Biochemist: The target is a phosphohydrolase from Actinomycetes.

Its sequence is: MPFEELPAGTPWDVDPVEAARPGPPSVREALDLARRLHDGQLDKTGAPYFEHPREVARRLTTTNEQIVGLLHDVVEDTPCTLDDLRAEGFEEIVVTAVDAVTKRAGESLEASMARVLAEPSGLALRVKRADLSHNADPTRLARLDAGTRTRLLDKYARSAELLGTTVPAVLVEFGVEATPEPA

The starting minibinder is: GTRALLQRAADMLREDNPLAREAAFAVLKEAWAAARRTADPRLRRAYKERFFELLRIYNEYRNRNQ

Folding the sequences together gives this model.
Amino acid sequence: MPFEELPAGTPWDVDPVEAARPGPPSVREALDLARRLHDGQLDKTGAPYFEHPREVARRLTTTNEQIVGLLHDVVEDTPCTLDDLRAEGFEEIVVTAVDAVTKRAGESLEASMARVLAEPSGLALRVKRADLSHNADPTRLARLDAGTRTRLLDKYARSAELLGTTVPAVLVEFGVEATPEPA
Amino acid sequence: GTRALLQRAADMLREDNPLAREAAFAVLKEAWAAARRTADPRLRRAYKERFFELLRIYNEYRNRNQ
């Protein structure tokens, strides 16, 4: 027998509907959505993937930046679509920025970064720099085997160059301490 | 409908077959879109909760094959 079907008309004893709350989703609501969408995903080091968007958002300062940071991989890495984000109530400025940072299948790095730069609000660019600052964090890269670390650092360096900056500059921008060089 | 899509995704995830599990992703995407259009808020919430449950299972299987 397959999994048991959902009961029709399952009751929920809840307060008057949350849908009656005014305004777009808060940072907390975006965090909760992103956490659920990434639940069970692991990063290349085996840590819960959600730690990444959470930390990216923590490095950002405005509400819109934090929401886009939390959501920046949900369309790329989960079944969530841009229309799903609209249906959740996210404003178009947020949805447009998430779209801009979402890599398309088969797309070159150059095309992806050009789209980030072209996004009119500047949210995509700000979030992408925060994203790079976490991806290229020396303590995180140190946990990877040497071959993977070299490949990813080359990618992040090229990404930063295409965005008109450098990996060291984005690390400084977001207060990431460099790992001391061995003597 | 939404119920049928969620049941299909569940069945695909129970198979010991990486191709079936990969295909469940597209079915889950369709299920969420259908759940979003469900008029009854009680059913819509139940469908979304089932969606997240199945998505976690999908993610766990994907990790084992990475």
């Amino acid at each position: 027998m397959p999994f048991e079907e959902l009961p029709a008309g399952t009751p929920w004893d809840v307060d008057p509907v949350e849908a009656a709350r005014p305004g777009p989703p808060s940072v907390r609501e975006a965090l909760d959505l992103a956490r659920r969408l990434h639940d069970g995903q692991l990063d290349k080091t085996g840590a819960p993937y959600f730690e990444h968007p959470r930390e990216v958002a923590r490095r950002l300062t405005t509400t819109n930046e934090q929401i886009v940071g939390l959501l920046h991989d949900v369309v790329e890495d989960t079944p969530c679509t841009l229309d799903d984000l609209r249906a959740e109530g996210f404003e178009e400025i947020v949805v447009t920025a998430v779209d801009a940072v979402t890599k398309r299948a088969g797309e070159s790095l150059e095309a992806s970064m050009a789209r980030v730069l072209a996004e009119p609000s500047g949210l995509a660019l700000r979030v992408k720099r925060a994203d790079l600052s976490h991806n290229a964090d020396p303590t995180r890269l140190a946990r990877l085997d040497a071959g993977t670390r070299t490949r990813l650092l080359d990618k992040y360096a090229r990404s930063a160059e295409l965005l008109g900056t450098t990996v060291p500059a984005v690390l400084v921008e977001f207060g990431v301490e460099a790992t001391p060089e061995p003597a | 409908g939404t119920r049928a899509l969620l049941q299909r995704a569940a069945d695909m995830l129970r198979e010991d077959n990486p191709l079936a599990r990969e295909a469940a992703f597209a079915v889950l995407k369709e299920a969420w879109a259908a759940a979003r259009r469900t008029a009854d808020p009680r059913l819509r919430r139940a469908y979304k909760e089932r969606f997240f449950e199945l998505l976690r299972i999908y993610n766990e299987y994907r990790n084992r094959n990475q």

Structural biologist: All structures and effects here are computed rather than measured, with each effect reflecting how a model rates the predicted interface.

Biochemist: What happens with tyrosine in place of the binder's Arg36 and glycine in place of its Pro41?

Structural biologist: Predicted binding is reduced. Binder Arg36, in helix 2, forms a salt bridge with target Asp84 and rests against Asp83 and Ala87. Tyrosine gives up the bridge, hydrogen-bonds to the backbone of target Ala87 and touches Ala87 and Glu88, and the pose shifts. Position 41, in helix 3, has no steady target contact either way, but glycine could loosen the helix, so either edit may be responsible.

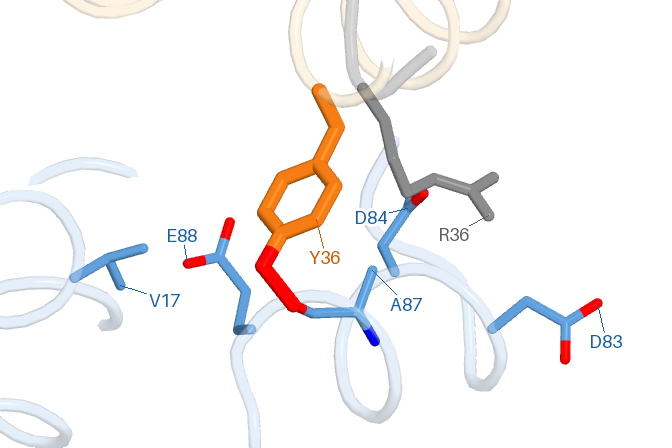
Tyrosine (orange) in place of binder Arg36 (gray), with target residues including Asp84, Ala87 and Glu88 in blue. These views use one predicted model apiece and draw its polar contacts as dashes; a bond that most other predictions lack is treated as absent in the text.

Biochemist: And valine in place of both Leu28 and Pro41 in the binder?

Structural biologist: This mutant underperforms in silico, so the starting design remains the template. Position 28, in helix 2, only grazes target Pro79 before and after, and Val41 finds no steady partner. The binder shifts: its Lys29 leaves target Thr81, and its Arg36 leans on target Asp84 instead of Asp83. Both mutants lacking Pro41 fall behind, which suggests the proline helps shape the start of helix 3, though neither isolates it.

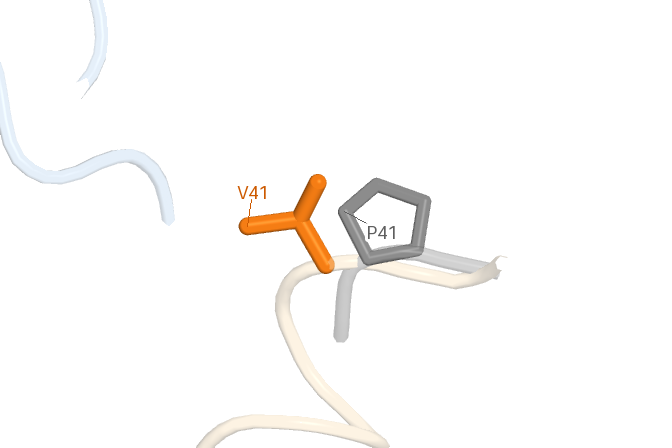
Valine in place of binder Pro41, with no target residue near enough to draw.

Biochemist: What about tyrosine in place of binder Ala46?

Structural biologist: Predicted binding is unchanged. This helix 3 alanine just brushes target Leu6, and the much larger ring makes no lasting contact. The template keeps alanine.

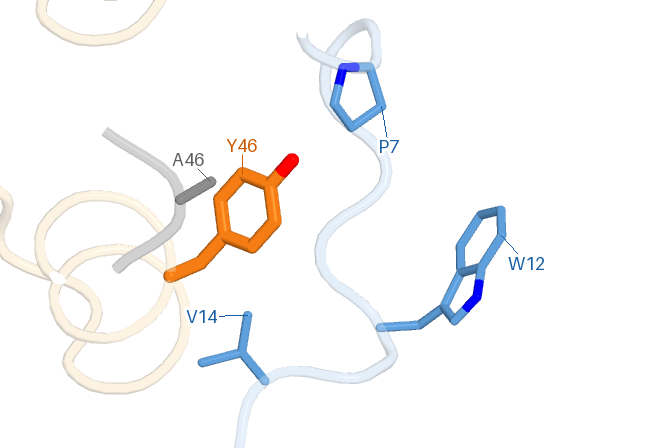
Tyrosine in place of binder Ala46, with target Pro7, Trp12 and Val14.

Biochemist: How does glutamate in place of binder Arg56 fare?

Structural biologist: Computed binding goes down sharply. Arg56, in helix 3, lies against target Asp39 and forms a salt bridge with it. Glutamate would set one negative charge beside another, a likely reason for the loss. The mutant cannot be placed reliably on the target, so its contacts are unknown.

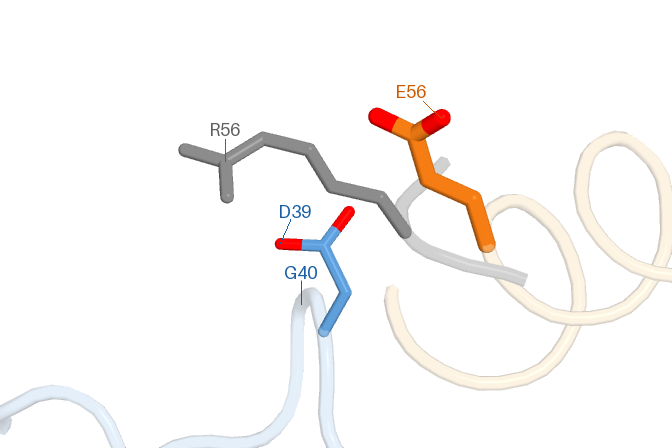
Glutamate in place of binder Arg56, with target Asp39 and Gly40.

Biochemist: Suppose the binder has phenylalanine in place of Leu43 and tryptophan in place of Arg56?

Structural biologist: It comes out far behind in the prediction, with no trustworthy binding position. Leu43, in helix 3, has no steady target contact to lose, whereas tryptophan cannot reproduce arginine's charge pairing with target Asp39. Together with the glutamate result, that points to position 56, although the new phenylalanine may contribute.

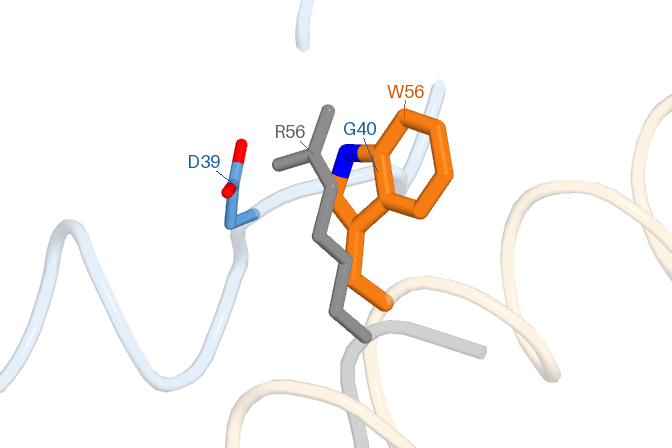
Tryptophan in place of binder Arg56, with target Asp39 and Gly40.

Biochemist: What does aspartate in place of binder Phe52 do?

Structural biologist: Predicted binding is greatly reduced. From helix 3, Phe52 lies against the target's Leu37 and the target's own Arg36. The mutant's pose is too uncertain to read, but a short, charged side chain is probably a poor cover for a leucine and the hydrocarbon stem of an arginine.

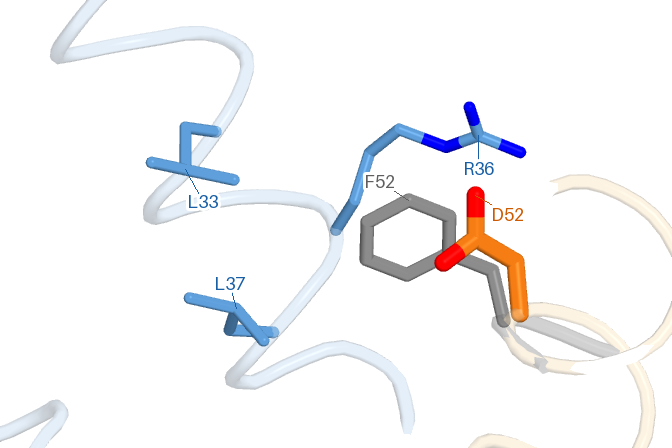
Aspartate in place of binder Phe52, overlaid on the template's pose, with target Leu33, Arg36 and Leu37.

Biochemist: And valine in place of that same Phe52?

Structural biologist: It also underperforms heavily in silico, and no dependable complex emerges. Valine is nonpolar, so hydrophobicity alone seems insufficient. It may lack the reach and flat face that the ring offers target Arg36 and Leu37.

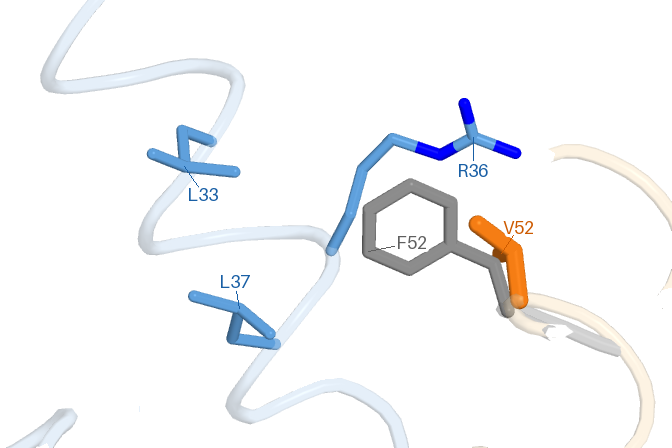
Valine in place of binder Phe52, overlaid on the template's pose, with target Leu33, Arg36 and Leu37.

Biochemist: What comes of phenylalanine in place of binder Trp32?

Structural biologist: Predicted binding is improved, and this mutant replaces the starting design as the template. The helix 2 tryptophan contacts target Leu37 and Asp84. Phenylalanine keeps Asp84 and exchanges Leu37 for Cys80. The smaller ring may settle more comfortably between the target's loop and helix.

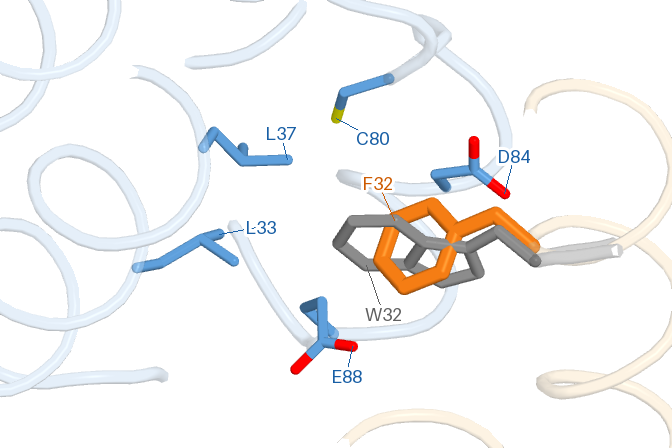
Phenylalanine in place of binder Trp32, with target residues including Leu37, Cys80 and Asp84.

Biochemist: On that template, what about methionine in place of Arg14?

Structural biologist: The two come out level in the prediction, and arginine stays. In this template Arg14, in helix 1, only skims target Pro2, Phe3 and Glu4. Methionine holds no steady contact, but the pose moves and binder Tyr47 meets target Phe3, possibly offsetting a small loss.

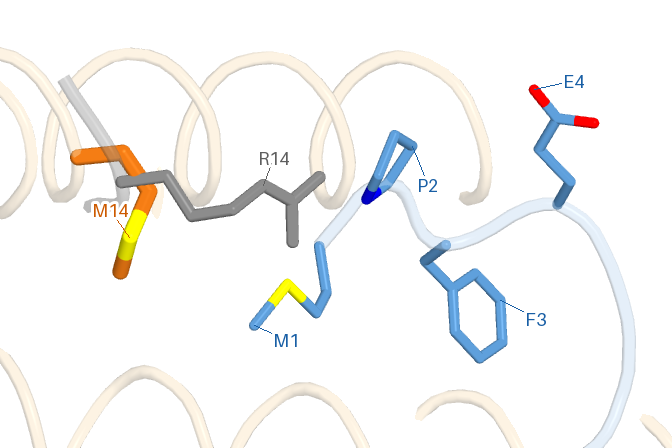
Methionine in place of binder Arg14, with target Met1, Pro2, Phe3 and Glu4.

Biochemist: And aspartate in place of binder Arg42?

Structural biologist: Computed binding stays about the same. Arg42, early in helix 3, touches target Val14. Aspartate loses that contact and the pose shifts, so neither the contact nor the positive charge appears to matter much. The edit is not kept.

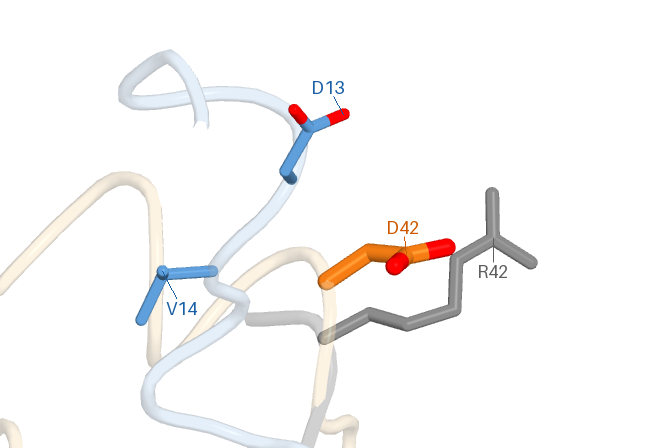
Aspartate in place of binder Arg42, with target Asp13 and Val14.

Biochemist: How does isoleucine in place of binder Phe52 compare with the template?

Structural biologist: It falls far behind in the prediction. Here Phe52 contacts target Leu33 as well as Arg36 and Leu37, while the mutant has no convincing placement. Isoleucine is larger than valine, but it too branches close to the backbone and has no ring. All three replacements fit the idea that this patch needs phenylalanine's size and shape.

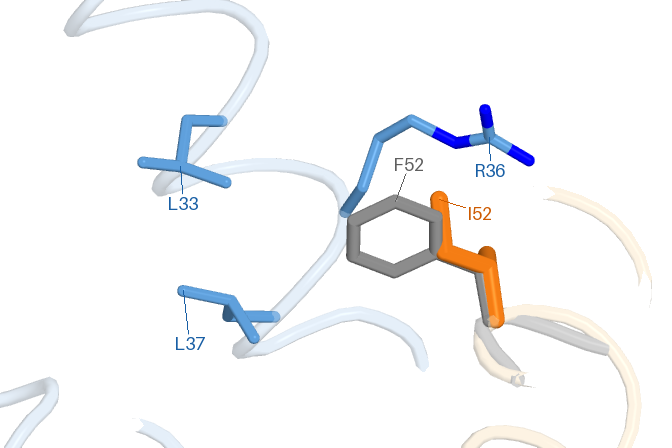
Isoleucine in place of binder Phe52, overlaid on the template's pose, with target Leu33, Arg36 and Leu37.

Biochemist: What happens with glutamine in place of both Arg8 and Tyr61 in the binder?

Structural biologist: This mutant outperforms the template in silico, and both edits are carried forward. Neither position 8, in helix 1, nor position 61, in helix 3, steadily touches the target before or after. Elsewhere, binder Arg50 now lies against target Phe3 and hydrogen-bonds to its backbone. The benefit may be indirect, but the contacts don't show how it arises or which edit is responsible.

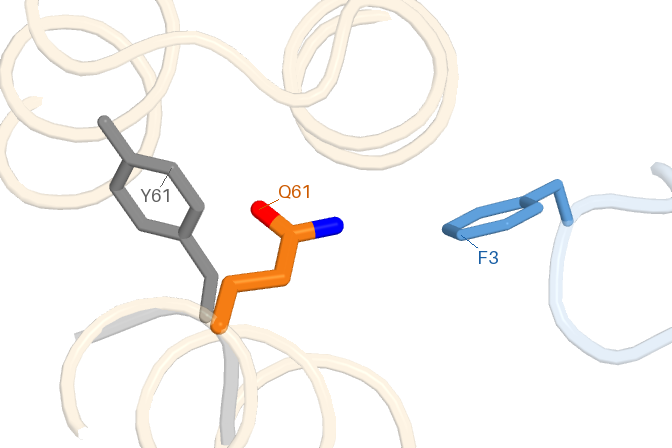
Glutamine in place of binder Tyr61, with target Phe3.

Biochemist: What about arginine in place of binder Glu30, together with proline in place of binder Ala39?

Structural biologist: Predicted binding is essentially unchanged, and the template stands. Position 30, in helix 2, and position 39, in a loop, have no regular target partner in either version. Contacts of binder Arg14 with target Phe3 and of binder Arg50 with target Leu6 disappear at no evident cost.

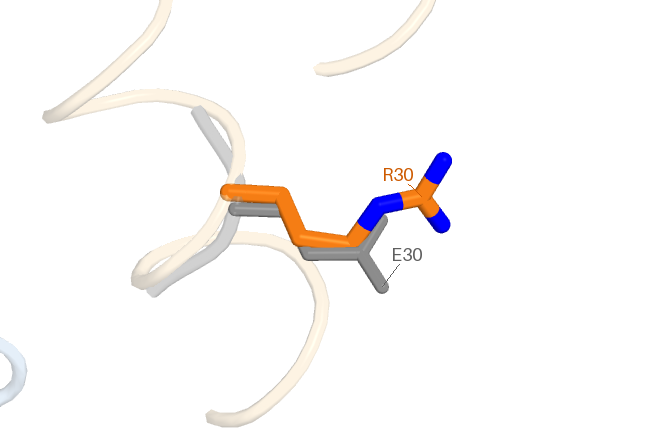
Arginine in place of binder Glu30, with no target residue near enough to draw.

Biochemist: And leucine in place of binder Arg36?

Structural biologist: Computed binding goes up, making this mutant the template. Arginine forms a salt bridge with target Asp84 and touches Ala87, whereas leucine nestles against Asp84, Ala87 and Glu88. The gain comes even though binder Arg50 loses its hydrogen bond to target Phe3. Exposed salt bridges are often worth little, and a compact, helix-friendly leucine may better cover the alanine and the carbon stems of the two acids. The earlier tyrosine may be too bulky, but its accompanying glycine edit clouds that comparison.

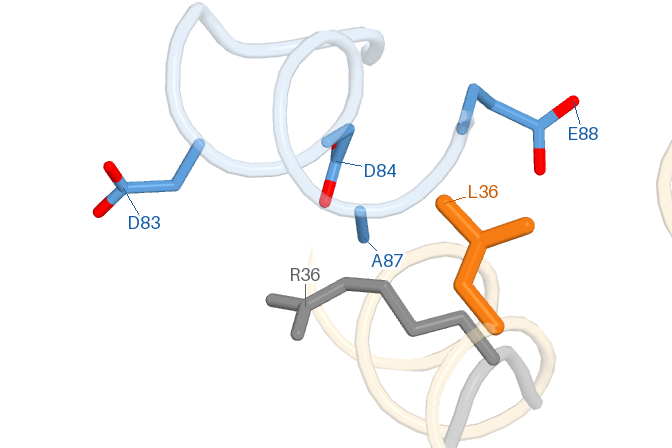
Leucine in place of binder Arg36, with target Asp83, Asp84, Ala87 and Glu88.

Biochemist: What does glutamine in place of binder Glu49 do?

Structural biologist: It roughly ties with the template in silico, so glutamate stays. Glu49, in helix 3, forms a salt bridge with target Arg36, while neutral glutamine has no steady partner. Meanwhile binder Arg37 gains a salt bridge with target Asp84 and a hydrogen bond to the backbone of Asp83. The original bridge may be minor, or the new contacts may compensate.

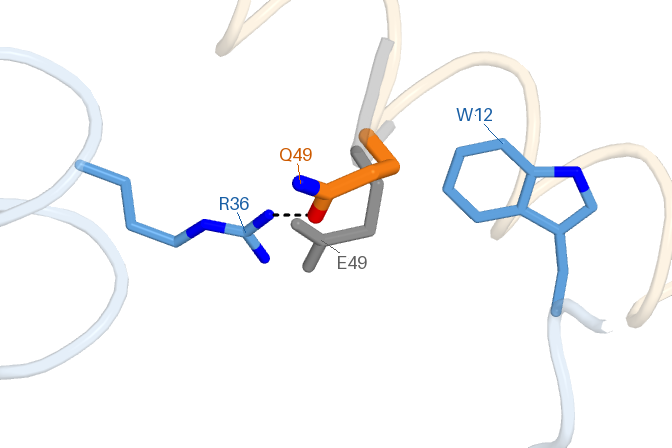
Glutamine in place of binder Glu49, with target Trp12 and Arg36.

Biochemist: How about serine in place of binder Arg3?

Structural biologist: Predicted binding holds steady, and the edit is not adopted. Arg3, in helix 1, makes only glancing contact with target Glu5, Leu6 and Ala8. Serine has no consistent contact, but there seems to be little to lose.

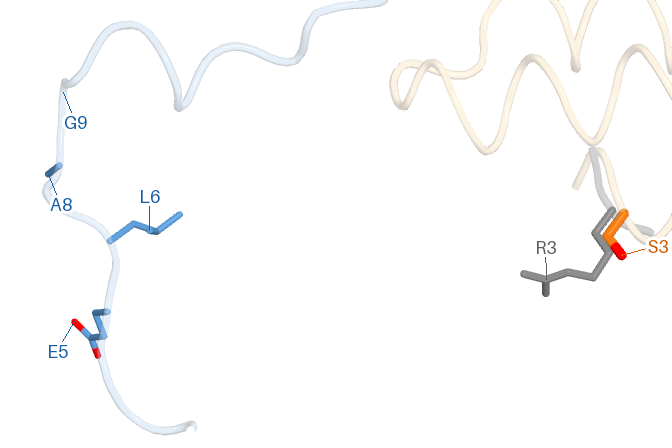
Serine in place of binder Arg3, with target Glu5, Leu6, Ala8 and Gly9.

Biochemist: Which design ranks highest overall?

Structural biologist: The one with phenylalanine in place of Trp32, leucine in place of Arg36, and glutamine in place of both Arg8 and Tyr61. It comes out far ahead of the start in the prediction, with a confidently modelled interface.

Its sequence is: GTRALLQQAADMLREDNPLAREAAFAVLKEAFAAALRTADPRLRRAYKERFFELLRIYNEQRNRNQ

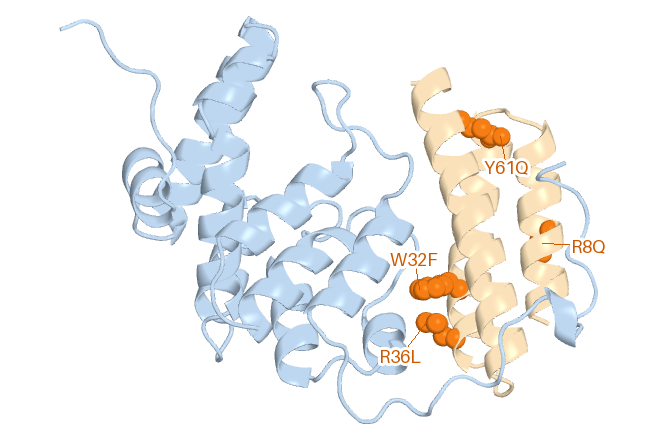
The whole final complex, with the target in pale blue, the binder in pale orange and the side chains that differ from the start as orange spheres.

Biochemist: So what does this target want from a binder?

Structural biologist: The predictions favor a nonpolar core on helix 3, with binder Phe52 against target Arg36 and Leu37, and binder Phe51 and Leu55 over target Leu37 and Pro79. Beside it, they favor arginine at binder position 56, facing target Asp39, although the final model shows contact there without the salt bridge. On helix 2 they prefer phenylalanine to tryptophan at 32, by target Cys80 and Asp84, and leucine to arginine at 36, across target Asp84, Ala87 and Glu88.

Around the rim, binder Phe25 and Lys29 meet the target loop containing Pro79, binder Lys48 pairs with target Glu88, and binder Asn59 and Asn63 hydrogen-bond to the backbone of target Asp39 and Gly40. Like Phe51 and Leu55, these are never varied, so their roles rest on modelled contacts alone. The edits at binder positions 3, 14, 30, 39, 42, 46 and 49 make little difference, while the glutamines at 8 and 61 are favored as a pair.

The predictions argue most strongly against aspartate, valine or isoleucine at binder position 52 and an acid at 56. With less certainty, because other edits accompany them, they also disfavor tryptophan at 56 and the loss of Pro41.